Minibinder designs against the Pam3 baseplate plug gp18 domain

The target is a cyanophage baseplate Pam3 plug gp18 domain-containing protein from Enterobacterales, and the sequence used may be one domain of it. The site combines strands bearing aromatic and basic side chains with loops that mix aliphatic and polar groups. A helical minibinder of 93 residues meets it mainly through helices 1 and 2.

Target sequence: MPLSRGSAYCRFRIQLGDHYLVIRLRWLTLYGYFCVDIHEQGQPVACGRALHPGVDLLAGLNNNLGKLVLRGATPTISNLGVDNKLEWIPNE

Starting binder: HLSPEQAEEMLRMFREILIEIYGYIKAGEVTEKMRKQFIRDLREIRIALIRRFKGNPRAEELLRAVLMLLDVLENGNYDVDWEEIEEILAKDN

Backbone model:
């Protein structure tokens, strides 16, 4: 029986001041890292961004949300959300 | 610290990773680079299933599939229950 793949991801919802964001993580099996998409009220804020320590997921965007940076260990399938954490650095 | 919704989403994600790996094995398309990457992924899924999903019946099913796929890739043992692997992976979480 052929097996069908869906579009599976792990969702996190975060409140950044007055902004409510939905973060979607997908593991890229052949490449060995998580791909990140961020939406606000159904609208894309950032898409297709690699999740690496120290990298601002909101970089280069004109949304004035500040920075959203992963801190801790390089994320793996087993350690996601355990040895690392998303940090919000507001602009003001 | 996983909510039930987050746990369900993680198990669904693990299932889809396993489906990918299974598909490459069945197609005869696994290179040595892919084999090493898939072994690493399977070991990580095994750790997560054991640590974060203890007592979850669906996680126990997925763990059986992981162990059989690891036996294939690590040990070259293709004498595993392929029908059970397919049944486990065909289930919707």
């Amino acid at each position: 029986m052929p097996l069908s793949r869906g579009s599976a991801y792990c969702r996190f919802r975060i409140q950044l001041g007055d902004h409510y964001l939905v973060i979607r993580l997908r593991w890229l099996t052949l490449y060995g890292y998580f791909c990140v998409d961020i939406h606000e009220q159904g609208q894309p804020v950032a898409c297709g961004r690699a999740l690496h320590p120290g990298v601002d997921l909101l970089a280069g965007l004109n949304n004035n949300l500040g920075k959203l940076v992963l801190r801790g260990a390089t994320p793996t399938i087993s350690n996601l959300g355990v040895d690392n954490k998303l940090e919000w650095i507001p602009n003001e | 610290h996983l909510s039930p919704e987050q746990a369900e989403e993680m198990l669904r994600m693990f299932r889809e990773i396993l489906i990918e790996i299974y598909g490459y094995i069945k197609a005869g398309e696994v290179t040595e680079k892919m084999r090493k990457q898939f072994i690493r992924d399977l070991r990580e899924i095994r750790i997560a299933l054991i640590r974060r999903f203890k007592g979850n019946p669906r996680a126990e099913e997925l763990l059986r599939a992981v162990l059989m796929l690891l036996d294939v890739l690590e040990n070259g043992n293709y004498d595993v229950d392929w029908e059970e692997i397919e049944e486990i992976l065909a289930k919707d979480n």

All structures here are computed models, and the binding outcomes are predicted from them rather than measured. Each design makes one or more swaps in the baseline, the best binder so far, and is compared with it.

Design 1. E44K reverses the charge of a helix 2 glutamate that hydrogen-bonds to target Thr76 and Ser78 and lies against Ile77. Predicted binding is greatly reduced, and no reliable pose emerges. Lysine probably cannot replace a carboxylate that accepts hydrogen bonds from this loop's hydroxyls and backbone.

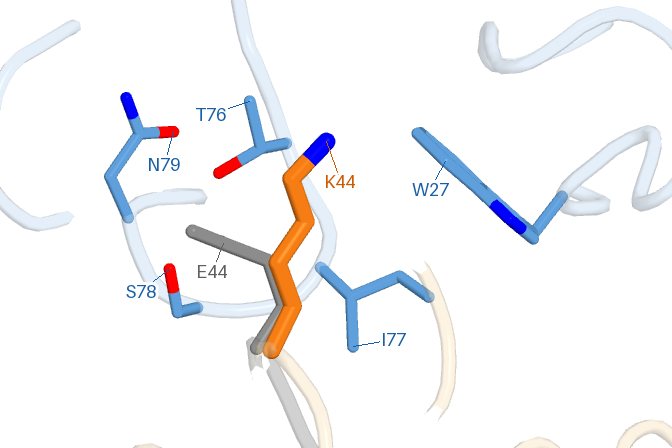
E44K near target Trp27 and Thr76 to Asn79, with the old side chain gray, the new one orange and target residues blue. Throughout, dashed lines are the polar contacts of just the one model drawn; the text follows the consensus of the predictions, so the two can differ.

Design 2. E5G+M13W alters helix 1, where Glu5 forms a salt bridge with target Arg13 and Met13 rests on target Phe34. The pair is expected to reduce affinity. Gly5 has no lasting contact, and the pose shifts, with Trp13 against target Ala8, Tyr9, Arg26 and Leu28 and hydrogen-bonded to the Trp27 backbone. Either the lost salt bridge or the bulky ring could be responsible.

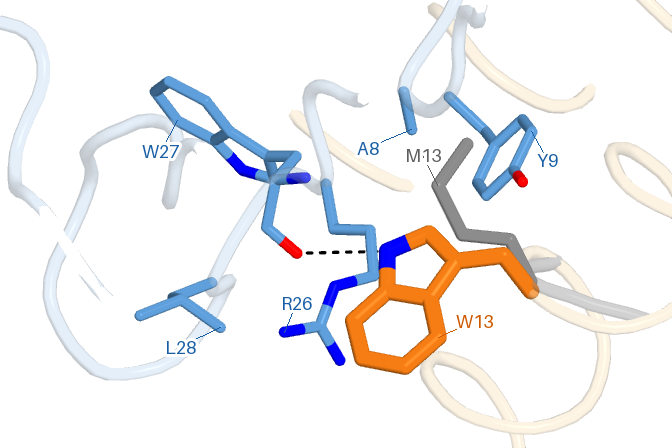
M13W, with the old binder laid onto the new pose, beside target Ala8, Tyr9 and Arg26 to Leu28.

Design 3. E9Y replaces a helix 1 glutamate that touches target Cys10 and holds Arg11 by a salt bridge and a backbone hydrogen bond. This design is predicted to bind more weakly. The tyrosine lies along target Tyr9, Cys10 and Arg11 and hydrogen-bonds to the arginine, which apparently does not make up for the lost charge pairing and backbone bond.

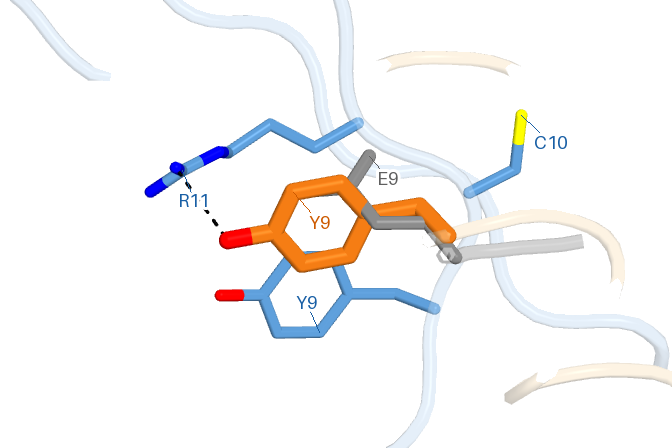
E9Y beside target Tyr9, Cys10 and Arg11.

Design 4. E9R+E44L removes the glutamates that engage target Arg11 and the Thr76 to Ser78 loop. The swaps are predicted to destabilize the complex severely, and the binder cannot be placed with confidence. Arginine may repel target Arg11, and a leucine side chain cannot hydrogen-bond, but their effects are not separated.

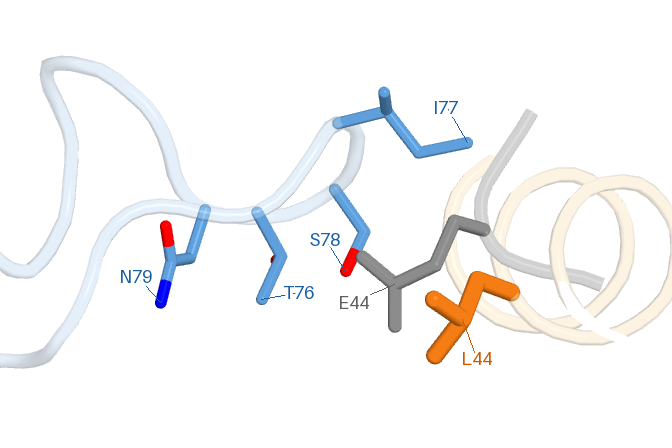
E44L beside target Thr76 to Asn79.

Design 5. I47A shortens a helix 2 side chain that leans on target Ser78. The binder is predicted to bind far worse, with no dependable pose. Bulk here may help seat the helix against the loop, though so modest a contact hardly explains the size of the loss.

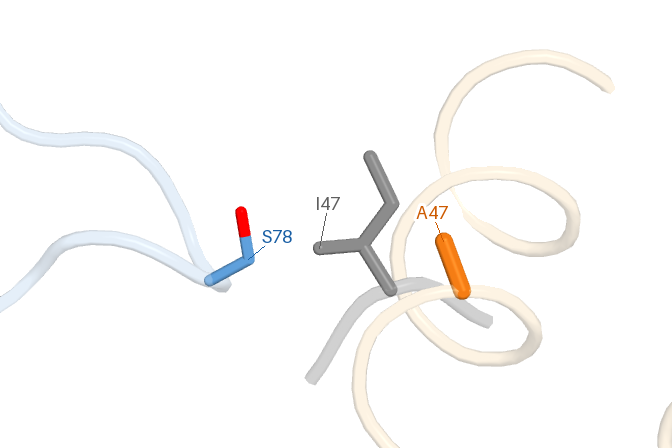
I47A beside target Ser78.

Design 6. G23E+D41I changes Gly23 in helix 1, which has no regular target partner, and Asp41 in helix 2, which hydrogen-bonds to target Trp27 and touches Ile77. Together they are expected to enhance affinity, and both enter the baseline. Ile41 sits against target Trp27, Thr29 and Ile77, while Glu23 makes no consistent contact. Removing a charge from these largely nonpolar surroundings may help, although neither swap is tested alone.

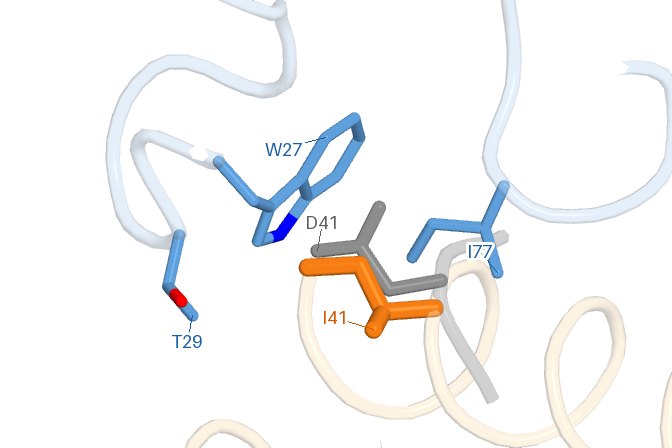
D41I among target Trp27, Thr29 and Ile77.

Design 7. E16G+E23G puts two glycines in helix 1, where Glu16 now touches target Ser7 and Ala8 and Glu23 has no partner. Predicted binding is reduced. Gly16 only grazes those residues, and binder Arg12 loses its hydrogen bonds to the target backbone and sits near the like-charged target Arg11. Lost packing and a more flexible helix could both contribute.

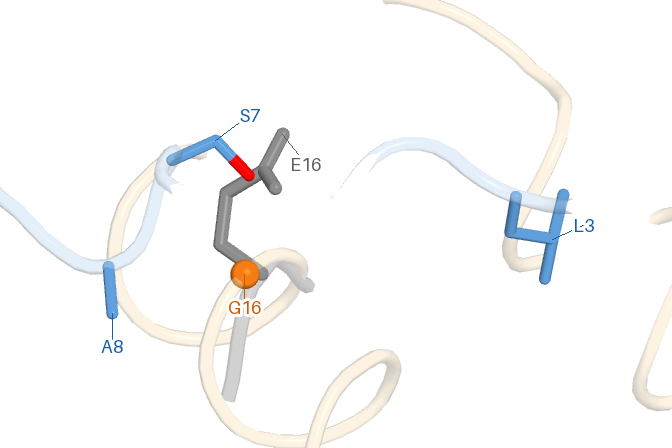
E16G near target Leu3, Ser7 and Ala8.

Design 8. M13I+Y24I replaces Met13, now nestled among target Ala8, Tyr9, Cys10 and Phe34, and Tyr24, which rests on target Leu30. The design is predicted to bind much more weakly, and its placement is uncertain. Isoleucine branches close to the backbone and may lack the reach of either helix 1 residue.

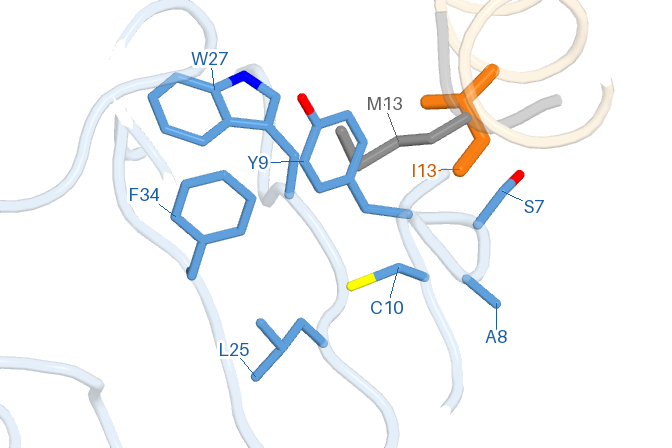
M13I with target Ser7 to Cys10, Leu25, Trp27 and Phe34.

Design 9. E23Q+F38I neutralizes the unengaged Glu23 and removes a helix 2 ring that covers target Thr29 and Leu30. This combination is predicted to bind worse. Gln23 gains a hydrogen bond to target Arg5, but Ile38 makes no sustained contact, so the lost aromatic packing is the likelier cause.

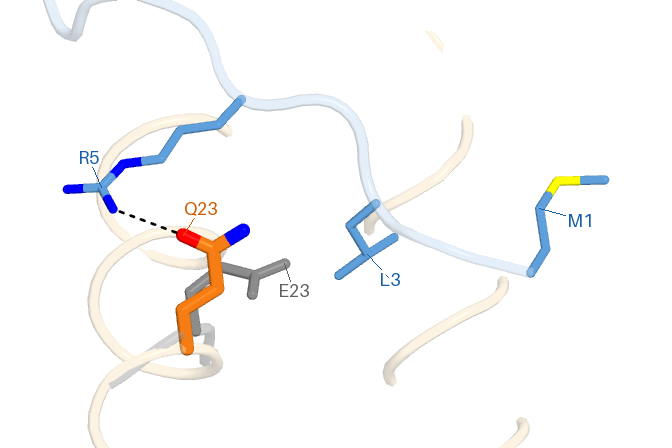
E23Q near target Met1, Leu3 and Arg5.

Design 10. Y24I alone removes the binder's tyrosine from target Leu30. It is expected to reduce affinity. Ile24 does not hold the contact, and binder Met34 also leaves that leucine, suggesting that the ring supports a small hydrophobic cluster. The larger loss in design 8 implies that M13I adds a cost there.

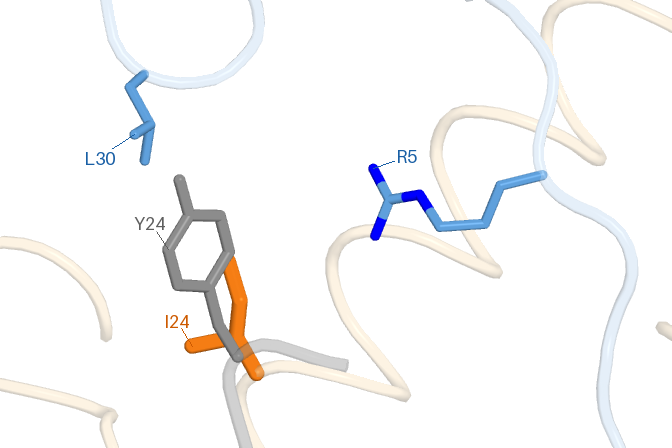
Y24I near target Arg5 and Leu30.

Design 11. E5A+Y24H trims Glu5, which has no stable contact in this baseline, and again replaces the tyrosine on target Leu30. The pair is predicted to destabilize the complex. Neither new residue engages the target steadily, and histidine may be too small and polar to cover the leucine.

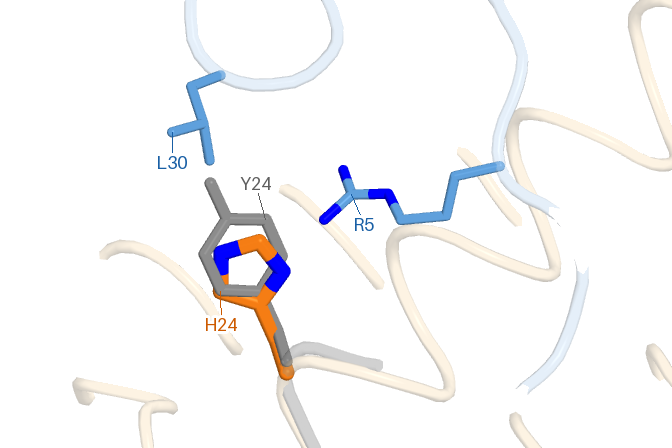
Y24H near target Arg5 and Leu30.

Design 12. I41N puts an amide where isoleucine meets target Trp27, Thr29 and Ile77. The design is predicted to bind more tightly and becomes the baseline, keeping Glu23. Asn41 stays against target Trp27 and Ile77 and hydrogen-bonds to the Thr29 backbone, a bond that binder Gln37 loses. Binder Glu20 and Ile21 also settle onto target Thr29, and Glu23 onto target Leu3. A neutral amide seems to supply both packing and polarity without aspartate's charge.

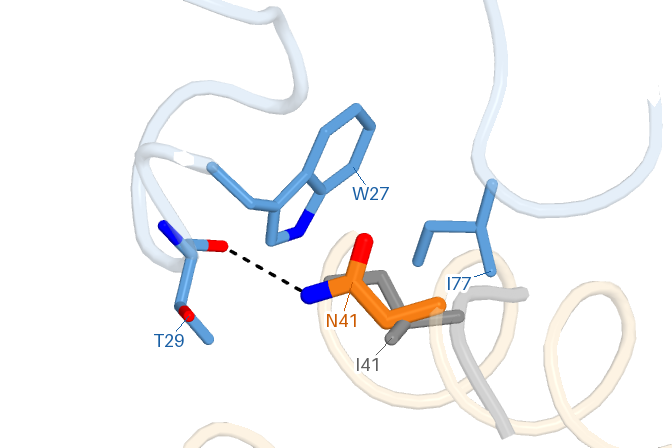
I41N among target Trp27, Thr29 and Ile77.

Design 13. E16I+E44T replaces the glutamate beside target Ser7 and Ala8 and the one bonded to target Thr76 and Ser78. Predicted binding is sharply reduced, leaving no trustworthy pose. Threonine is probably too short to reproduce the loop hydrogen bonds, although Ile16 may share the cost.

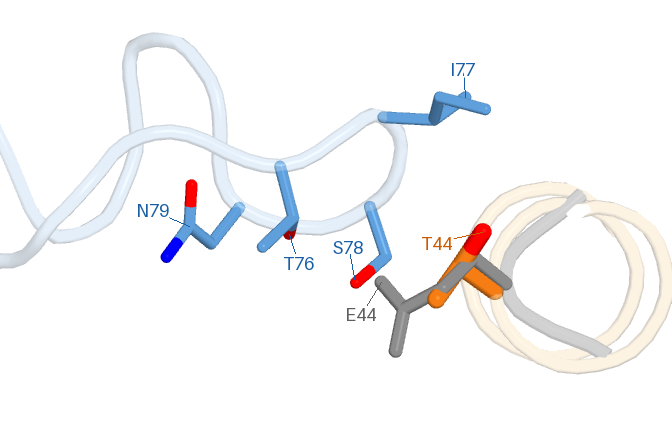
E44T beside target Thr76 to Asn79.

Design 14. I17A cuts back a helix 1 isoleucine lying against target Trp27 and Ile77. The swap is expected to reduce affinity greatly. No clear binding arrangement results, plausibly because alanine leaves a gap between those hydrophobic side chains.

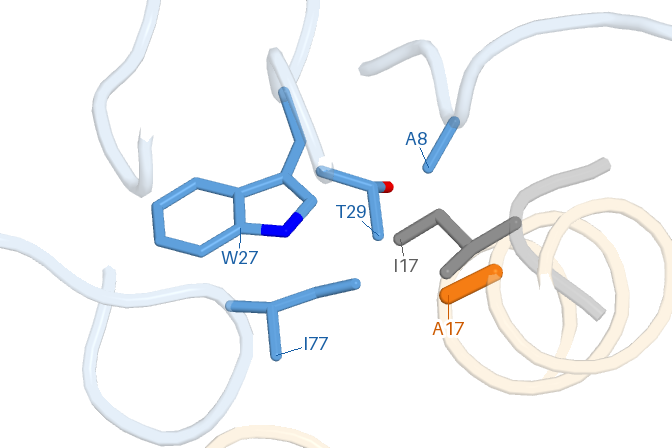
I17A with target Ala8, Trp27, Thr29 and Ile77.

Design 15. R12F+R52W exchanges two arginines for aromatics. In helix 1, Arg12 lies on target Tyr9 and hydrogen-bonds to its backbone, while in helix 2, Arg52 bonds to the target Leu80 backbone and touches Val82. The design is predicted to bind far worse. Phe12 loses steady contact and Trp52 keeps only the contact with target Val82, suggesting that one or both backbone bonds matter.

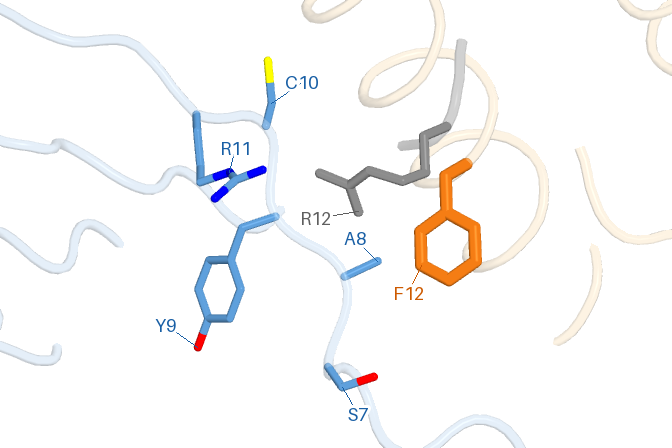
R12F beside target Ser7 to Arg11.

Design 16. I17E introduces a charge where isoleucine contacts target Trp27 and Ile77. Predicted binding is reduced. Glu17 touches and hydrogen-bonds to target Trp27 and Thr29 but gives up Ile77. Its bulk and new bonds may partly offset the lost hydrophobic packing, which would explain why it costs less than alanine.

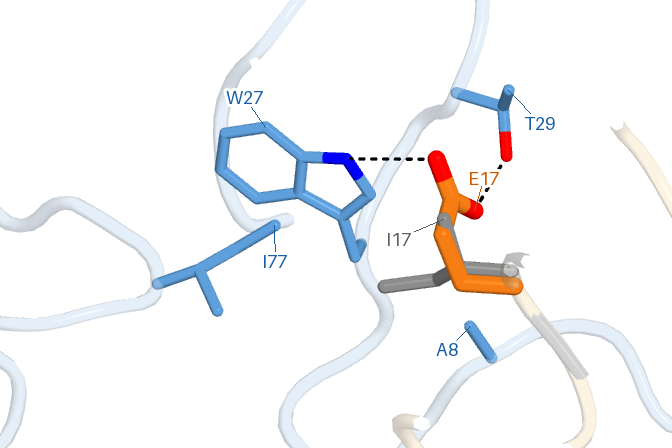
I17E with target Ala8, Trp27, Thr29 and Ile77.

Design 17. E83K reverses the charge of a helix 4 residue with no persistent target contact. Predicted binding is essentially unchanged, and the baseline stays. Lys83 also lies outside the interface, which probably explains the tolerance.

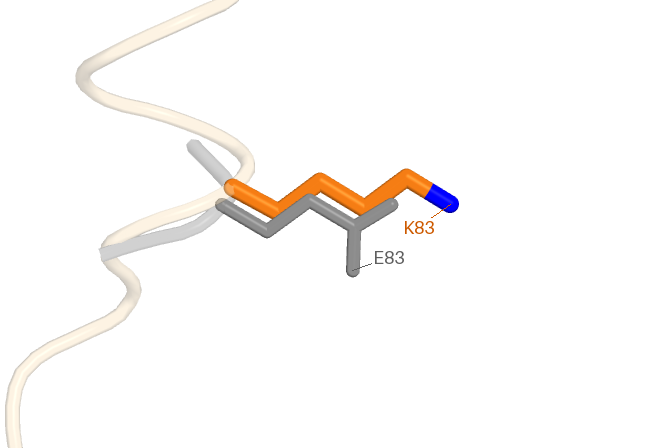
E83K, with no target residue close enough to be drawn.

Design 18. E16T+I47L changes the residues resting on target Ser7 and Ala8 and on Ser78, respectively. The design is predicted to bind about as well as the baseline and is not carried forward. Thr16 meets target Arg5 and Ala8, and binder Glu20 gains a salt bridge to that arginine. Leu47 remains on target Ser78, apparently providing the bulk that alanine lacks.

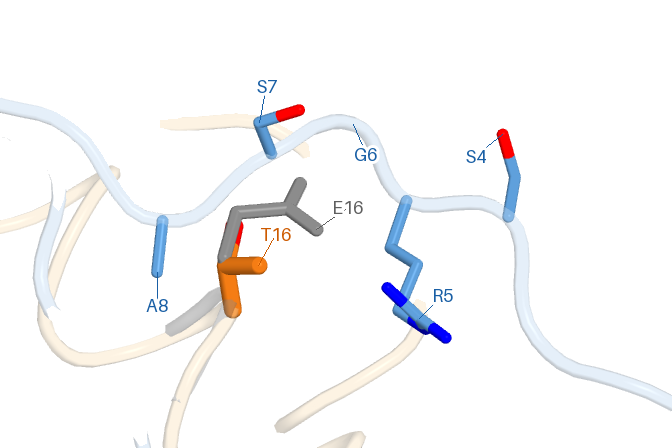
E16T beside target Ser4 to Ala8.

Design 12 is the best overall. It differs from the start by G23E+D41N and is predicted to bind far better, with a confidently modelled interface.

Final binder: HLSPEQAEEMLRMFREILIEIYEYIKAGEVTEKMRKQFIRNLREIRIALIRRFKGNPRAEELLRAVLMLLDVLENGNYDVDWEEIEEILAKDN

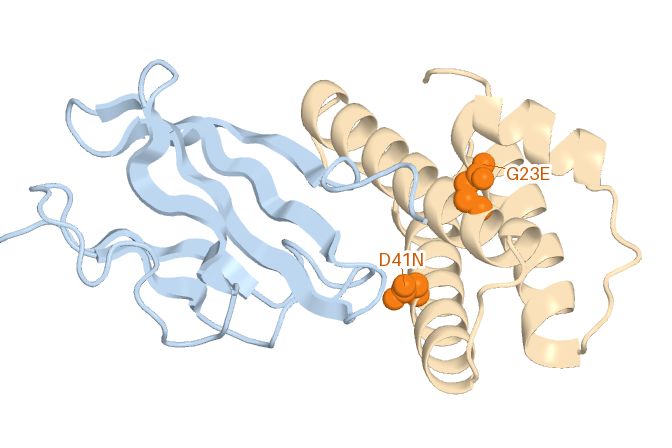
The final complex, with the target pale blue, the binder pale orange and the changed side chains, Glu23 and Asn41, as orange spheres.

The predictions favor a hydrophobic center bordered by specific polar contacts. Binder Ile17 covers target Trp27 and Ile77, with binder Phe14 and Ile45 also on the latter. Nearby, binder position 41 does best with asparagine, which is neutral and can both pack and hydrogen-bond. Large aromatic rings at binder positions 24 and 38 appear suited to target Leu30, a flexible methionine at 13 to the patch around target Phe34, and isoleucine or leucine at 47 to target Ser78.

Among the polar contacts, the predictions favor Glu44 on target Thr76 and Ser78, Glu9 on target Arg11, and keeping binder Arg12 and Arg52, tested only together, on the target backbone. Binder position 83 tolerates a charge reversal, and 16 accepts threonine, at least alongside Leu47. The models argue against replacing Glu44 or Glu9, shrinking the side chains at 17, 24 or 47, and placing an acid at 17. They also suggest avoiding an acid at 41 and extra glycines in helix 1.